# Editing a helical minibinder against a fungal oxidoreductase

The starting design was an 82-residue minibinder with three helices, two of which lay against the target, an NADP-dependent oxidoreductase domain-containing protein from Mycosphaerellales. All structures and binding effects described here were computed, not measured.

Target sequence: MPTHRGSILTAGLGRFAATDANAQAHFGPGAGERARELLATSVEKAKNAGFDVVTIDINPNEPGESLDRFLSTLRSGDFVGVNIGYGVRGHKEHTELFEKLLNHAWACKPGIKIMFSNGPDEVITAIKRSFPEAFAESN

Starting binder: SKEELEKLLEEAFLLQIELLDAMQRAGVVNVKEIIAFKRIYVDLKDMIEKGEDEEEVKKKIEEFKKILEEKIKEAEEIEASQ

Predicted structure:
Amino acid sequence: MPTHRGSILTAGLGRFAATDANAQAHFGPGAGERARELLATSVEKAKNAGFDVVTIDINPNEPGESLDRFLSTLRSGDFVGVNIGYGVRGHKEHTELFEKLLNHAWACKPGIKIMFSNGPDEVITAIKRSFPEAFAESN
Amino acid sequence: SKEELEKLLEEAFLLQIELLDAMQRAGVVNVKEIIAFKRIYVDLKDMIEKGEDEEEVKKKIEEFKKILEEKIKEAEEIEASQ
């Protein structure tokens, strides 16, 4: 059994990528479904390495509601890290949302490990970079 | 080429990650700086996607990388002094 190493809270567009103009322009038709499938693979790989990944789908058309869900979740658990996905970080149109997520997460849990990913399939990569000791074991 | 610029921008992203890790190790995380670097990243990405002058964009990405490298060195010096 893998050693339990903690929980990671990740914020990404998820299913809302299907209706976000920036995600559709970047990823093409079906962006929300593809993002969810790729994220599920990362989550499974992270779990095999001992990390429980909790996902908050950010609706950029309802940023206050999304921020509230993110912060409520962050406060309710023992998270070792937060990851902000490319759909929020990589587009100019979501800059204010990115700022609010980061500022409030830091105020809520100062010193928490901050992570960024370049796609939902790269959440596992961000975890590897932030917790390399969890992946140094062979076999 | 556009592929070359995208590779350079990916290298800048990895430097941003390295900087974040160095800041966290040194206990000097500066959220305002992280936000500023995110703004620079998305501006450069937009320039690539719009097909702006590739030599000018390349120069800007290289300047961004240089700033990130300098900040990494600063954070590492703070860590070493602790």

The binder's first helix ran along a target strand, setting Leu20 against the target's Ile114 and Phe116, while binder Gln24 hydrogen-bonded to the Ile114 backbone. On the second helix, Val31, Ile34 and Ile35 covered a helical stretch of the target that includes Phe98, Leu102 and Trp106. Farther along, the binder's Lys38 and Val42 met the target's turn from Arg89 to Lys92, flanked by salt bridges from binder Arg39 to target Glu99 and from binder Asp43 to target Lys92.

## Val42→Leu

Relative to the starting design, Val42→Leu weakened the predicted interaction. Valine had rested on the target's Gly90, His91 and Lys92. Leucine, though larger, lost touch with His91, and the binder's Arg39 came away from target Thr95. Leucine branches farther from the backbone, which may have suited the turn less well. Valine stayed.

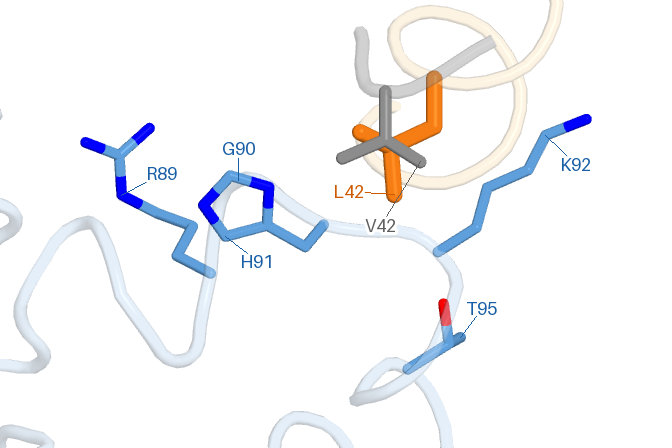
Val42→Leu beside target Gly90, His91 and Lys92, with the old side chain in gray, the new one in orange and target residues in blue. Dashes in these pictures mark polar contacts in a single prediction; some don't hold up in repeat predictions, and the text doesn't count them.

## Gln24→Met

Gln24→Met probably impaired binding, according to the prediction. Methionine still lay against the target's Lys113 but could not reproduce glutamine's hydrogen bond to the Ile114 backbone. The salt bridge from binder Asp43 to target Lys92 also disappeared. An exposed backbone group on a strand benefits from a polar partner, so the missing hydrogen bond is a plausible cause. The edit was dropped.

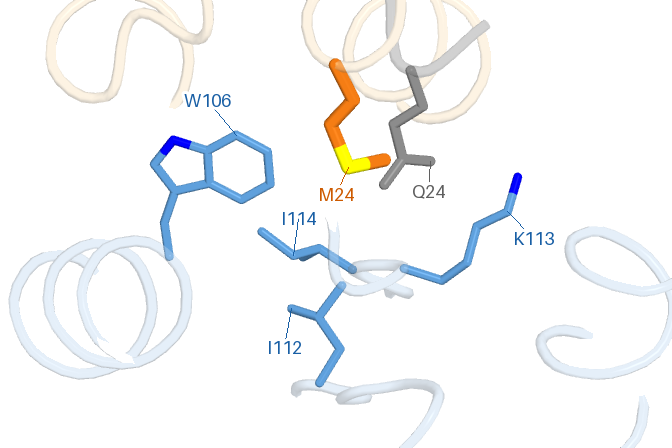
Gln24→Met near target Lys113 and Ile114.

## Val42→Phe

After Val42→Phe, modelled binding improved. Phenylalanine kept valine's contacts with the target's Gly90, His91 and Lys92. Glycine leaves the backbone exposed, and a flat ring may cover such a surface better than valine or leucine can. The gain came even though binder Arg39 left target Thr95 and binder Asp43 lost its bridge to target Lys92, suggesting that neither contact was essential. This variant became the best design so far.

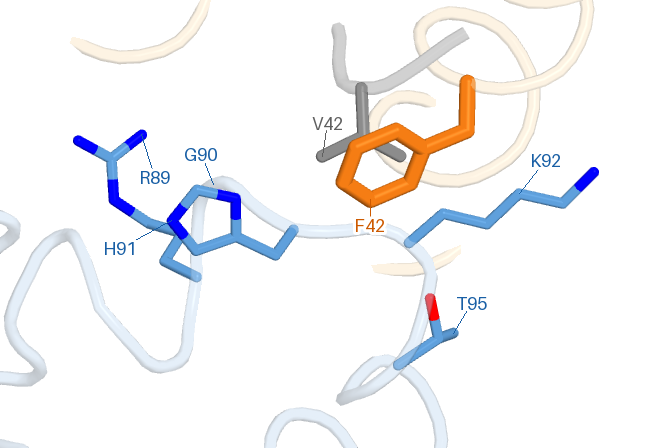
Val42→Phe at the target turn containing Gly90, His91 and Lys92.

## Gln24→Tyr

For Gln24→Tyr, predicted binding showed a large decrease. Glutamine had been touching the target's Lys113 and Ile114 and hydrogen-bonding to the latter's backbone. With tyrosine, no reliable bound arrangement emerged, so there were no new contacts to interpret. A long, rigid ring may be unable to place its hydroxyl where glutamine's amide sat. Glutamine was retained.

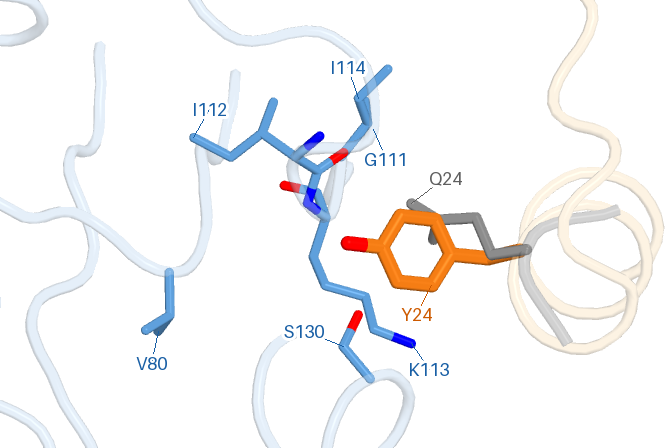
Gln24→Tyr near target Lys113 and Ile114, with the variant laid onto the earlier design's pose.

## Lys38→Tyr

Compared with the best design so far, the computed outcome for Lys38→Tyr was a wash. Lysine had lain against the target's Arg89 and Phe98 and hydrogen-bonded to the Arg89 backbone. Tyrosine touched the same residues, also hydrogen-bonded to Arg89, and reached target Phe116, while binder Val31 picked up target Asn103. The extra packing brought no evident benefit, and the edit was not kept.

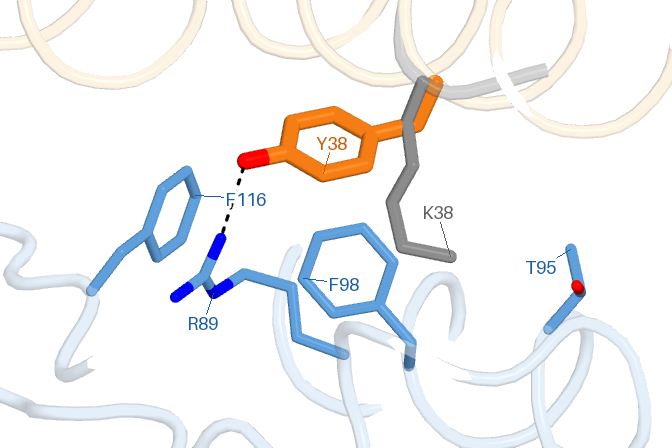
Lys38→Tyr among target Arg89, Phe98 and Phe116.

## Gln24→Asp

Gln24→Asp was predicted to disfavor complex formation strongly. Glutamine's hold on the target's Lys113 and Ile114 gave way to a complex that could not be placed with confidence. Aspartate is polar, but it is shorter than glutamine and its charged side chain cannot donate a hydrogen bond. Polarity alone seemed insufficient here, and the variant was discarded.

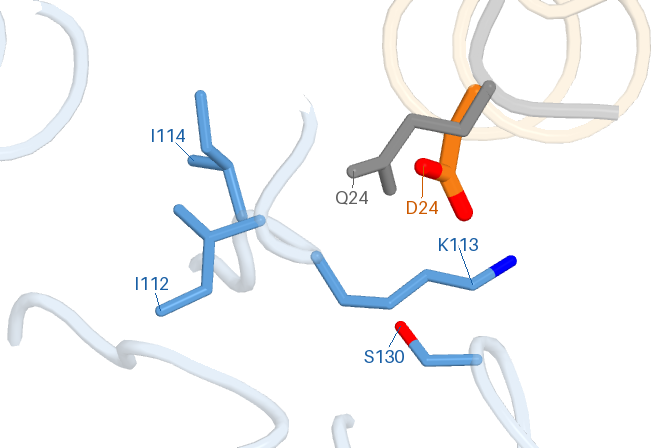
Gln24→Asp near target Lys113 and Ile114, with the variant superimposed on the earlier design's pose.

## Leu20→Arg

Against the best design so far, Leu20→Arg made the modelled interaction much weaker. Leucine had nestled against the target's Ile114 and Phe116, whereas the arginine variant had no dependable docked position. Burying a bulky, charged group against these nonpolar side chains would be costly, which may account for the result. Leucine stayed.

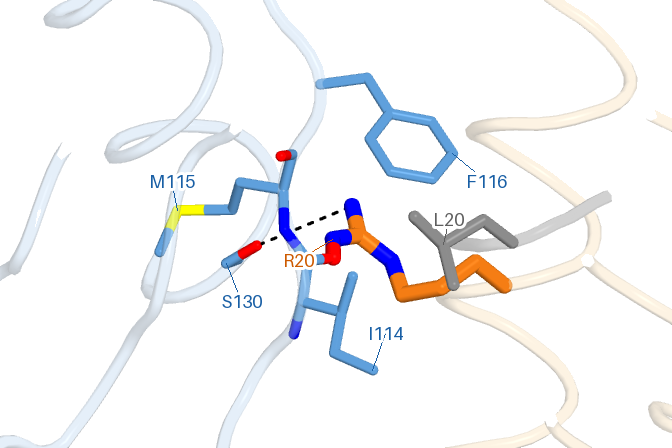
Leu20→Arg beside target Ile114 and Phe116.

## Ile35→Ala

Ile35→Ala was expected to impair binding severely. Isoleucine had been contacting Glu99 and Leu102 on the target helix. Alanine touched Phe98 and Glu99 but missed Leu102, and a salt bridge that the best design so far made between binder Asp21 and target Arg129 was lost. Trimming the side chain to a methyl group probably left the helices poorly packed. The edit was rejected.

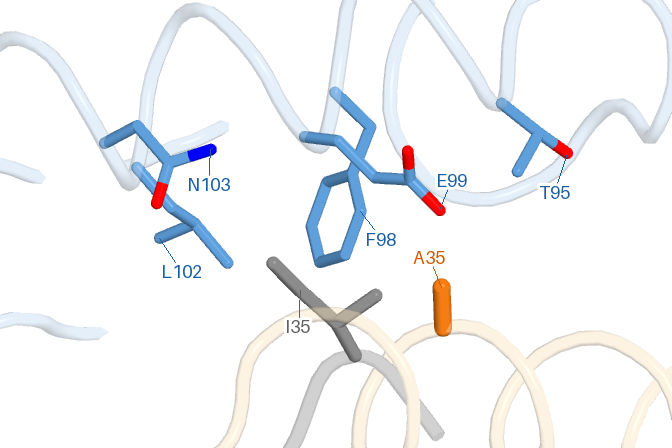
Ile35→Ala facing target Phe98, Glu99 and Leu102.

## Lys38→Asn

Following Lys38→Asn, predicted binding was stronger. Asparagine kept only the contact with the target's Phe98, giving up lysine's packing and backbone hydrogen bond at Arg89. The contacts do not explain the gain. Removing a positive charge near Arg89 might help, but tyrosine had also done that without benefit, so asparagine's smaller size may matter too. This variant, carrying Phe42 and Asn38, became the best design so far.

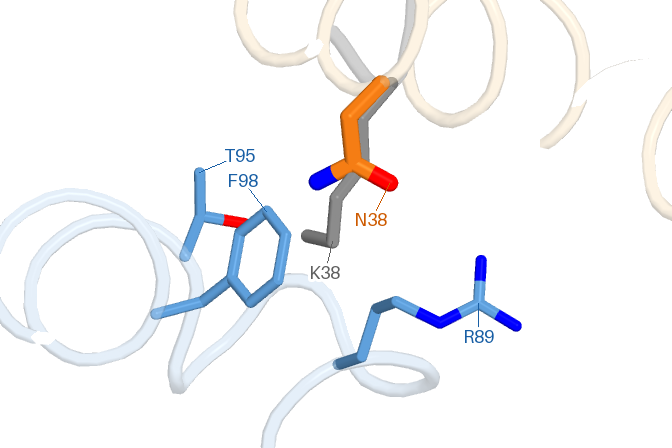
Lys38→Asn near target Arg89, Thr95 and Phe98.

## Val31→His

The computed change in binding for Val31→His was a steep decrease. Valine had fitted among the target's Leu102, Asn103 and Trp106, but histidine reached only Trp106. The binder's Ile34 also lost target Leu102, although binder Ile17 gained target Phe116. The larger, more polar ring probably could not settle into valine's place and disturbed the neighboring packing. Valine was kept.

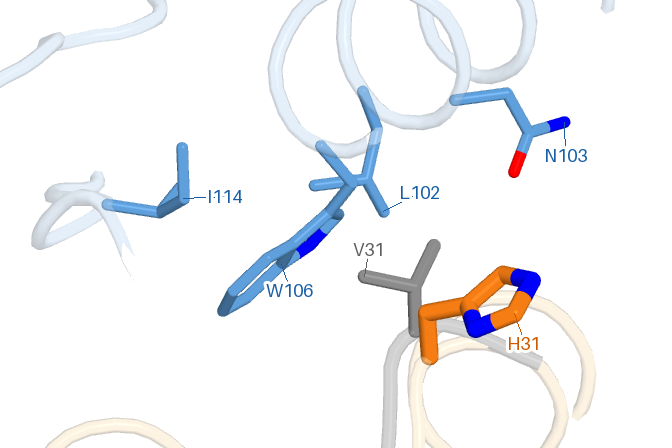
Val31→His beside target Leu102, Asn103 and Trp106.

## Glu10→Ala

With the best design so far as the reference, Glu10→Ala came out about even in predicted binding. Neither side chain made a lasting contact with the target from this spot on the first helix, so removing the charge presumably left the interface alone. The edit was not carried forward.

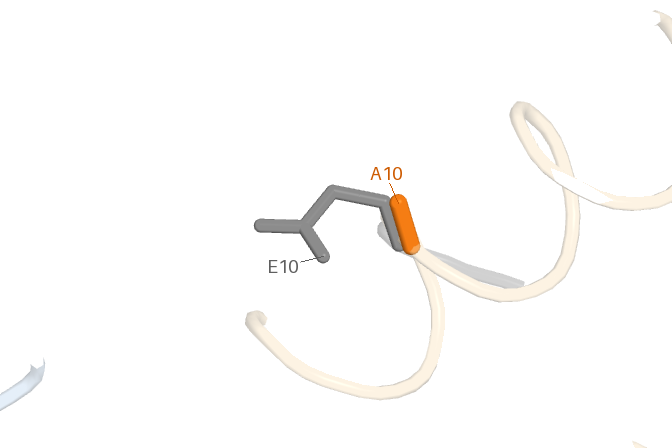
Glu10→Ala, with no target residue close enough to be drawn.

## Ser81→Ala

Ser81→Ala likely left complex formation unaffected in the model. The position lies at the end of the binder's third helix, where neither serine nor alanine engaged the target. Binder Ile17 gained a contact with target Phe116, to no apparent effect. Serine stayed.

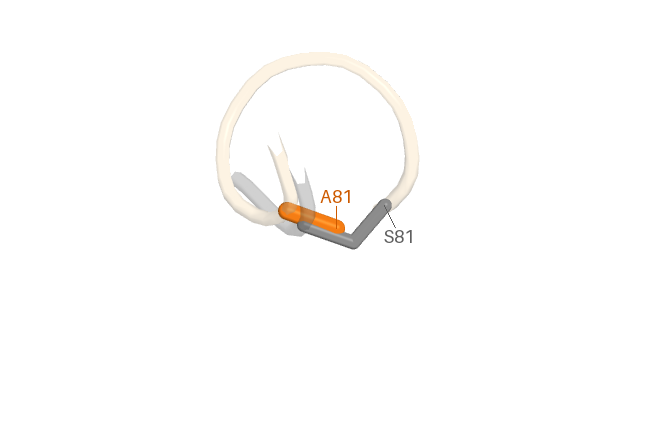
Ser81→Ala, with no target residue near enough to show.

## Leu14→Asp

Relative to the best design so far, Leu14→Asp made the predicted interaction neither stronger nor weaker. Both side chains merely grazed the target's Asn118, and binder Ile17 again picked up target Phe116. At the rim of the interface, a new charge can probably remain in water at little cost. The edit was set aside.

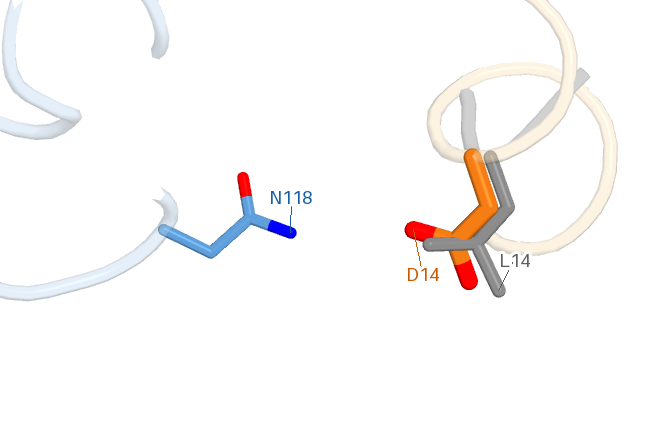
Leu14→Asp near target Asn118.

## Glu62→Leu

Glu62→Leu probably made no difference to modelled binding. On the binder's third helix, neither glutamate nor leucine held any steady contact with the target, so the added nonpolar surface apparently had no partner there. Glutamate remained.

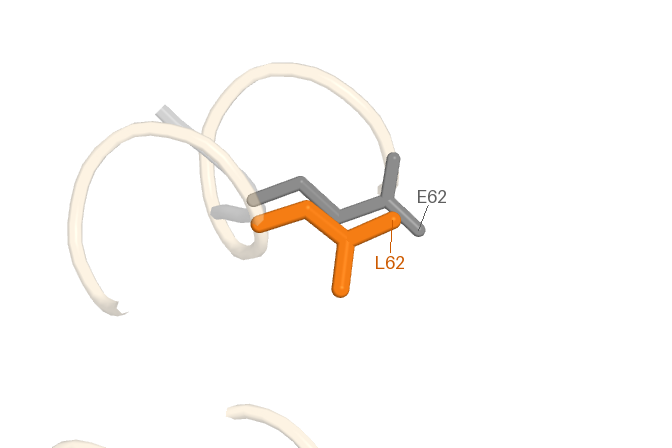
Glu62→Leu, with no target residue within drawing range.

## Leu20→Tyr

After Leu20→Tyr, computed binding fell sharply. Tyrosine kept leucine's contact with the target's Phe116 but lost Ile114, and the bridge from binder Asp21 to target Arg129 broke. Together with the arginine result, this suggests a snug nonpolar site with little tolerance for larger side chains bearing polar tips. Leucine was retained.

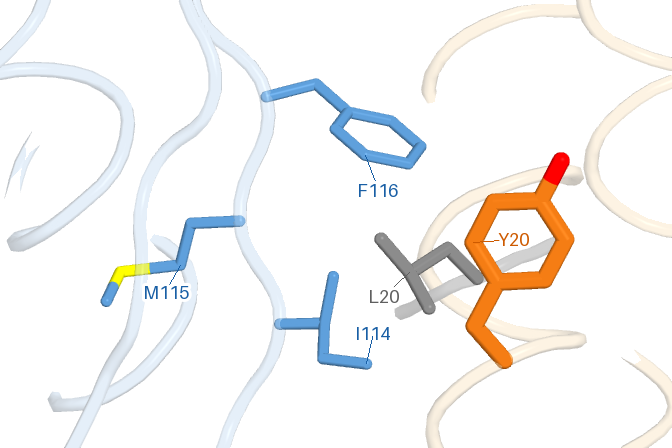
Leu20→Tyr next to target Ile114 and Phe116.

## Phe42→Tyr

For Phe42→Tyr, the predicted change in binding was a decrease. Like phenylalanine, tyrosine touched the target's His91 and Lys92, but it left Gly90, reached Arg89 and Thr95, and hydrogen-bonded to the Arg89 backbone. The binder's Asn38 and Lys45 also gained hydrogen bonds, to the backbone of target Arg89 and Gly90 respectively.

New hydrogen bonds need not pay off, since they replace bonds to water. Both tyrosine and leucine missed part of the turn that phenylalanine covered, so full coverage may matter more. Phenylalanine stayed.

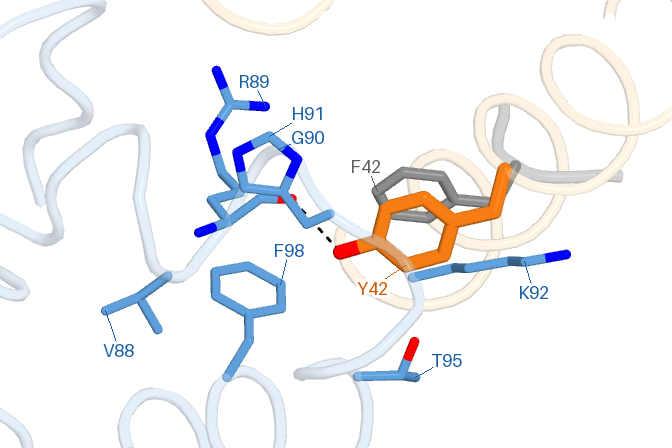
Phe42→Tyr among target Arg89, Gly90, His91, Lys92 and Thr95.

## Gln24→Val

Measured against the best design so far only in the model, Gln24→Val was a heavy loss for binding. The binder shifted, and valine met the target's Trp106 and Gly111 in place of Lys113 and Ile114, with no backbone hydrogen bond. The binder's Phe13 left target Tyr86 and Arg89 for Phe116, and binder Asp21 lost its bridge to target Arg129. New contacts from binder Ile17 to target Phe116 and from binder Ile35 to target Phe98 did not compensate. Glutamine's hydrogen bond may help hold the first helix in register, and the edit was dropped.

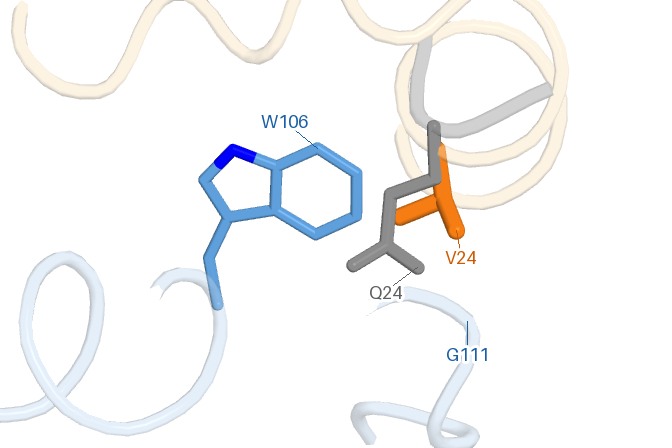
Gln24→Val near target Trp106 and Gly111, with the old binder laid onto the new pose.

## The resulting design

The best design overall combined Val42→Phe and Lys38→Asn, each of which had helped when introduced alone. Its predicted binding was far better than the starting design's, and its interface was modelled with confidence.

Final binder: SKEELEKLLEEAFLLQIELLDAMQRAGVVNVKEIIAFNRIYFDLKDMIEKGEDEEEVKKKIEEFKKILEEKIKEAEEIEASQ

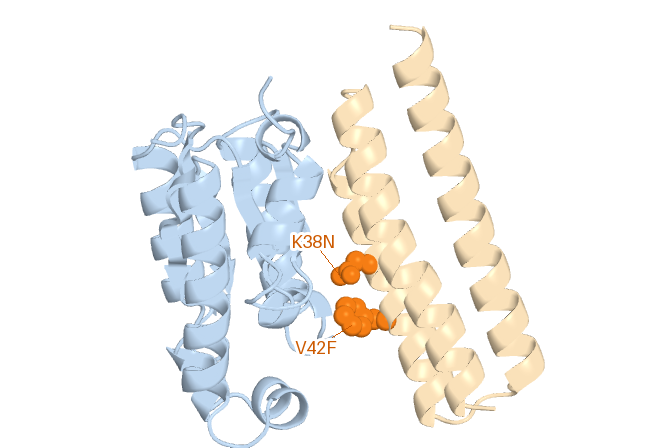
The final complex, with the target in pale blue, the binder in pale orange and the changed side chains, Asn38 and Phe42, as orange spheres.

## What this target wants from a binder

The predictions favor a closely fitted aliphatic core: binder Leu20 against target Ile114 and Phe116, binder Val31 among target Leu102, Asn103 and Trp106, and binder Ile35 against the target helix near Glu99. They argue against bulky polar replacements at positions 20 and 31, and against shrinking position 35 to alanine.

At binder position 24, they favor glutamine, whose amide reaches the target's Ile114 backbone. Methionine, tyrosine, aspartate and valine all fared worse. Around the target's Arg89 to Lys92 turn, they prefer phenylalanine at binder position 42, rather than valine, leucine or tyrosine, and a small, neutral asparagine at position 38, rather than lysine or tyrosine.

The final model also placed binder Phe13 on target Tyr86 and Arg89, and binder Ile34 on target Leu102 and Phe116. Salt bridges joined the binder's Asp21, Arg39 and Asp46 to the target's Arg129, Glu99 and Lys92, respectively, though none of these positions was edited. The edits at binder positions 10, 14, 62 and 81 made little predicted difference. Overall, the predictions favor a good fit at the central positions over simply adding contacts or hydrogen bonds.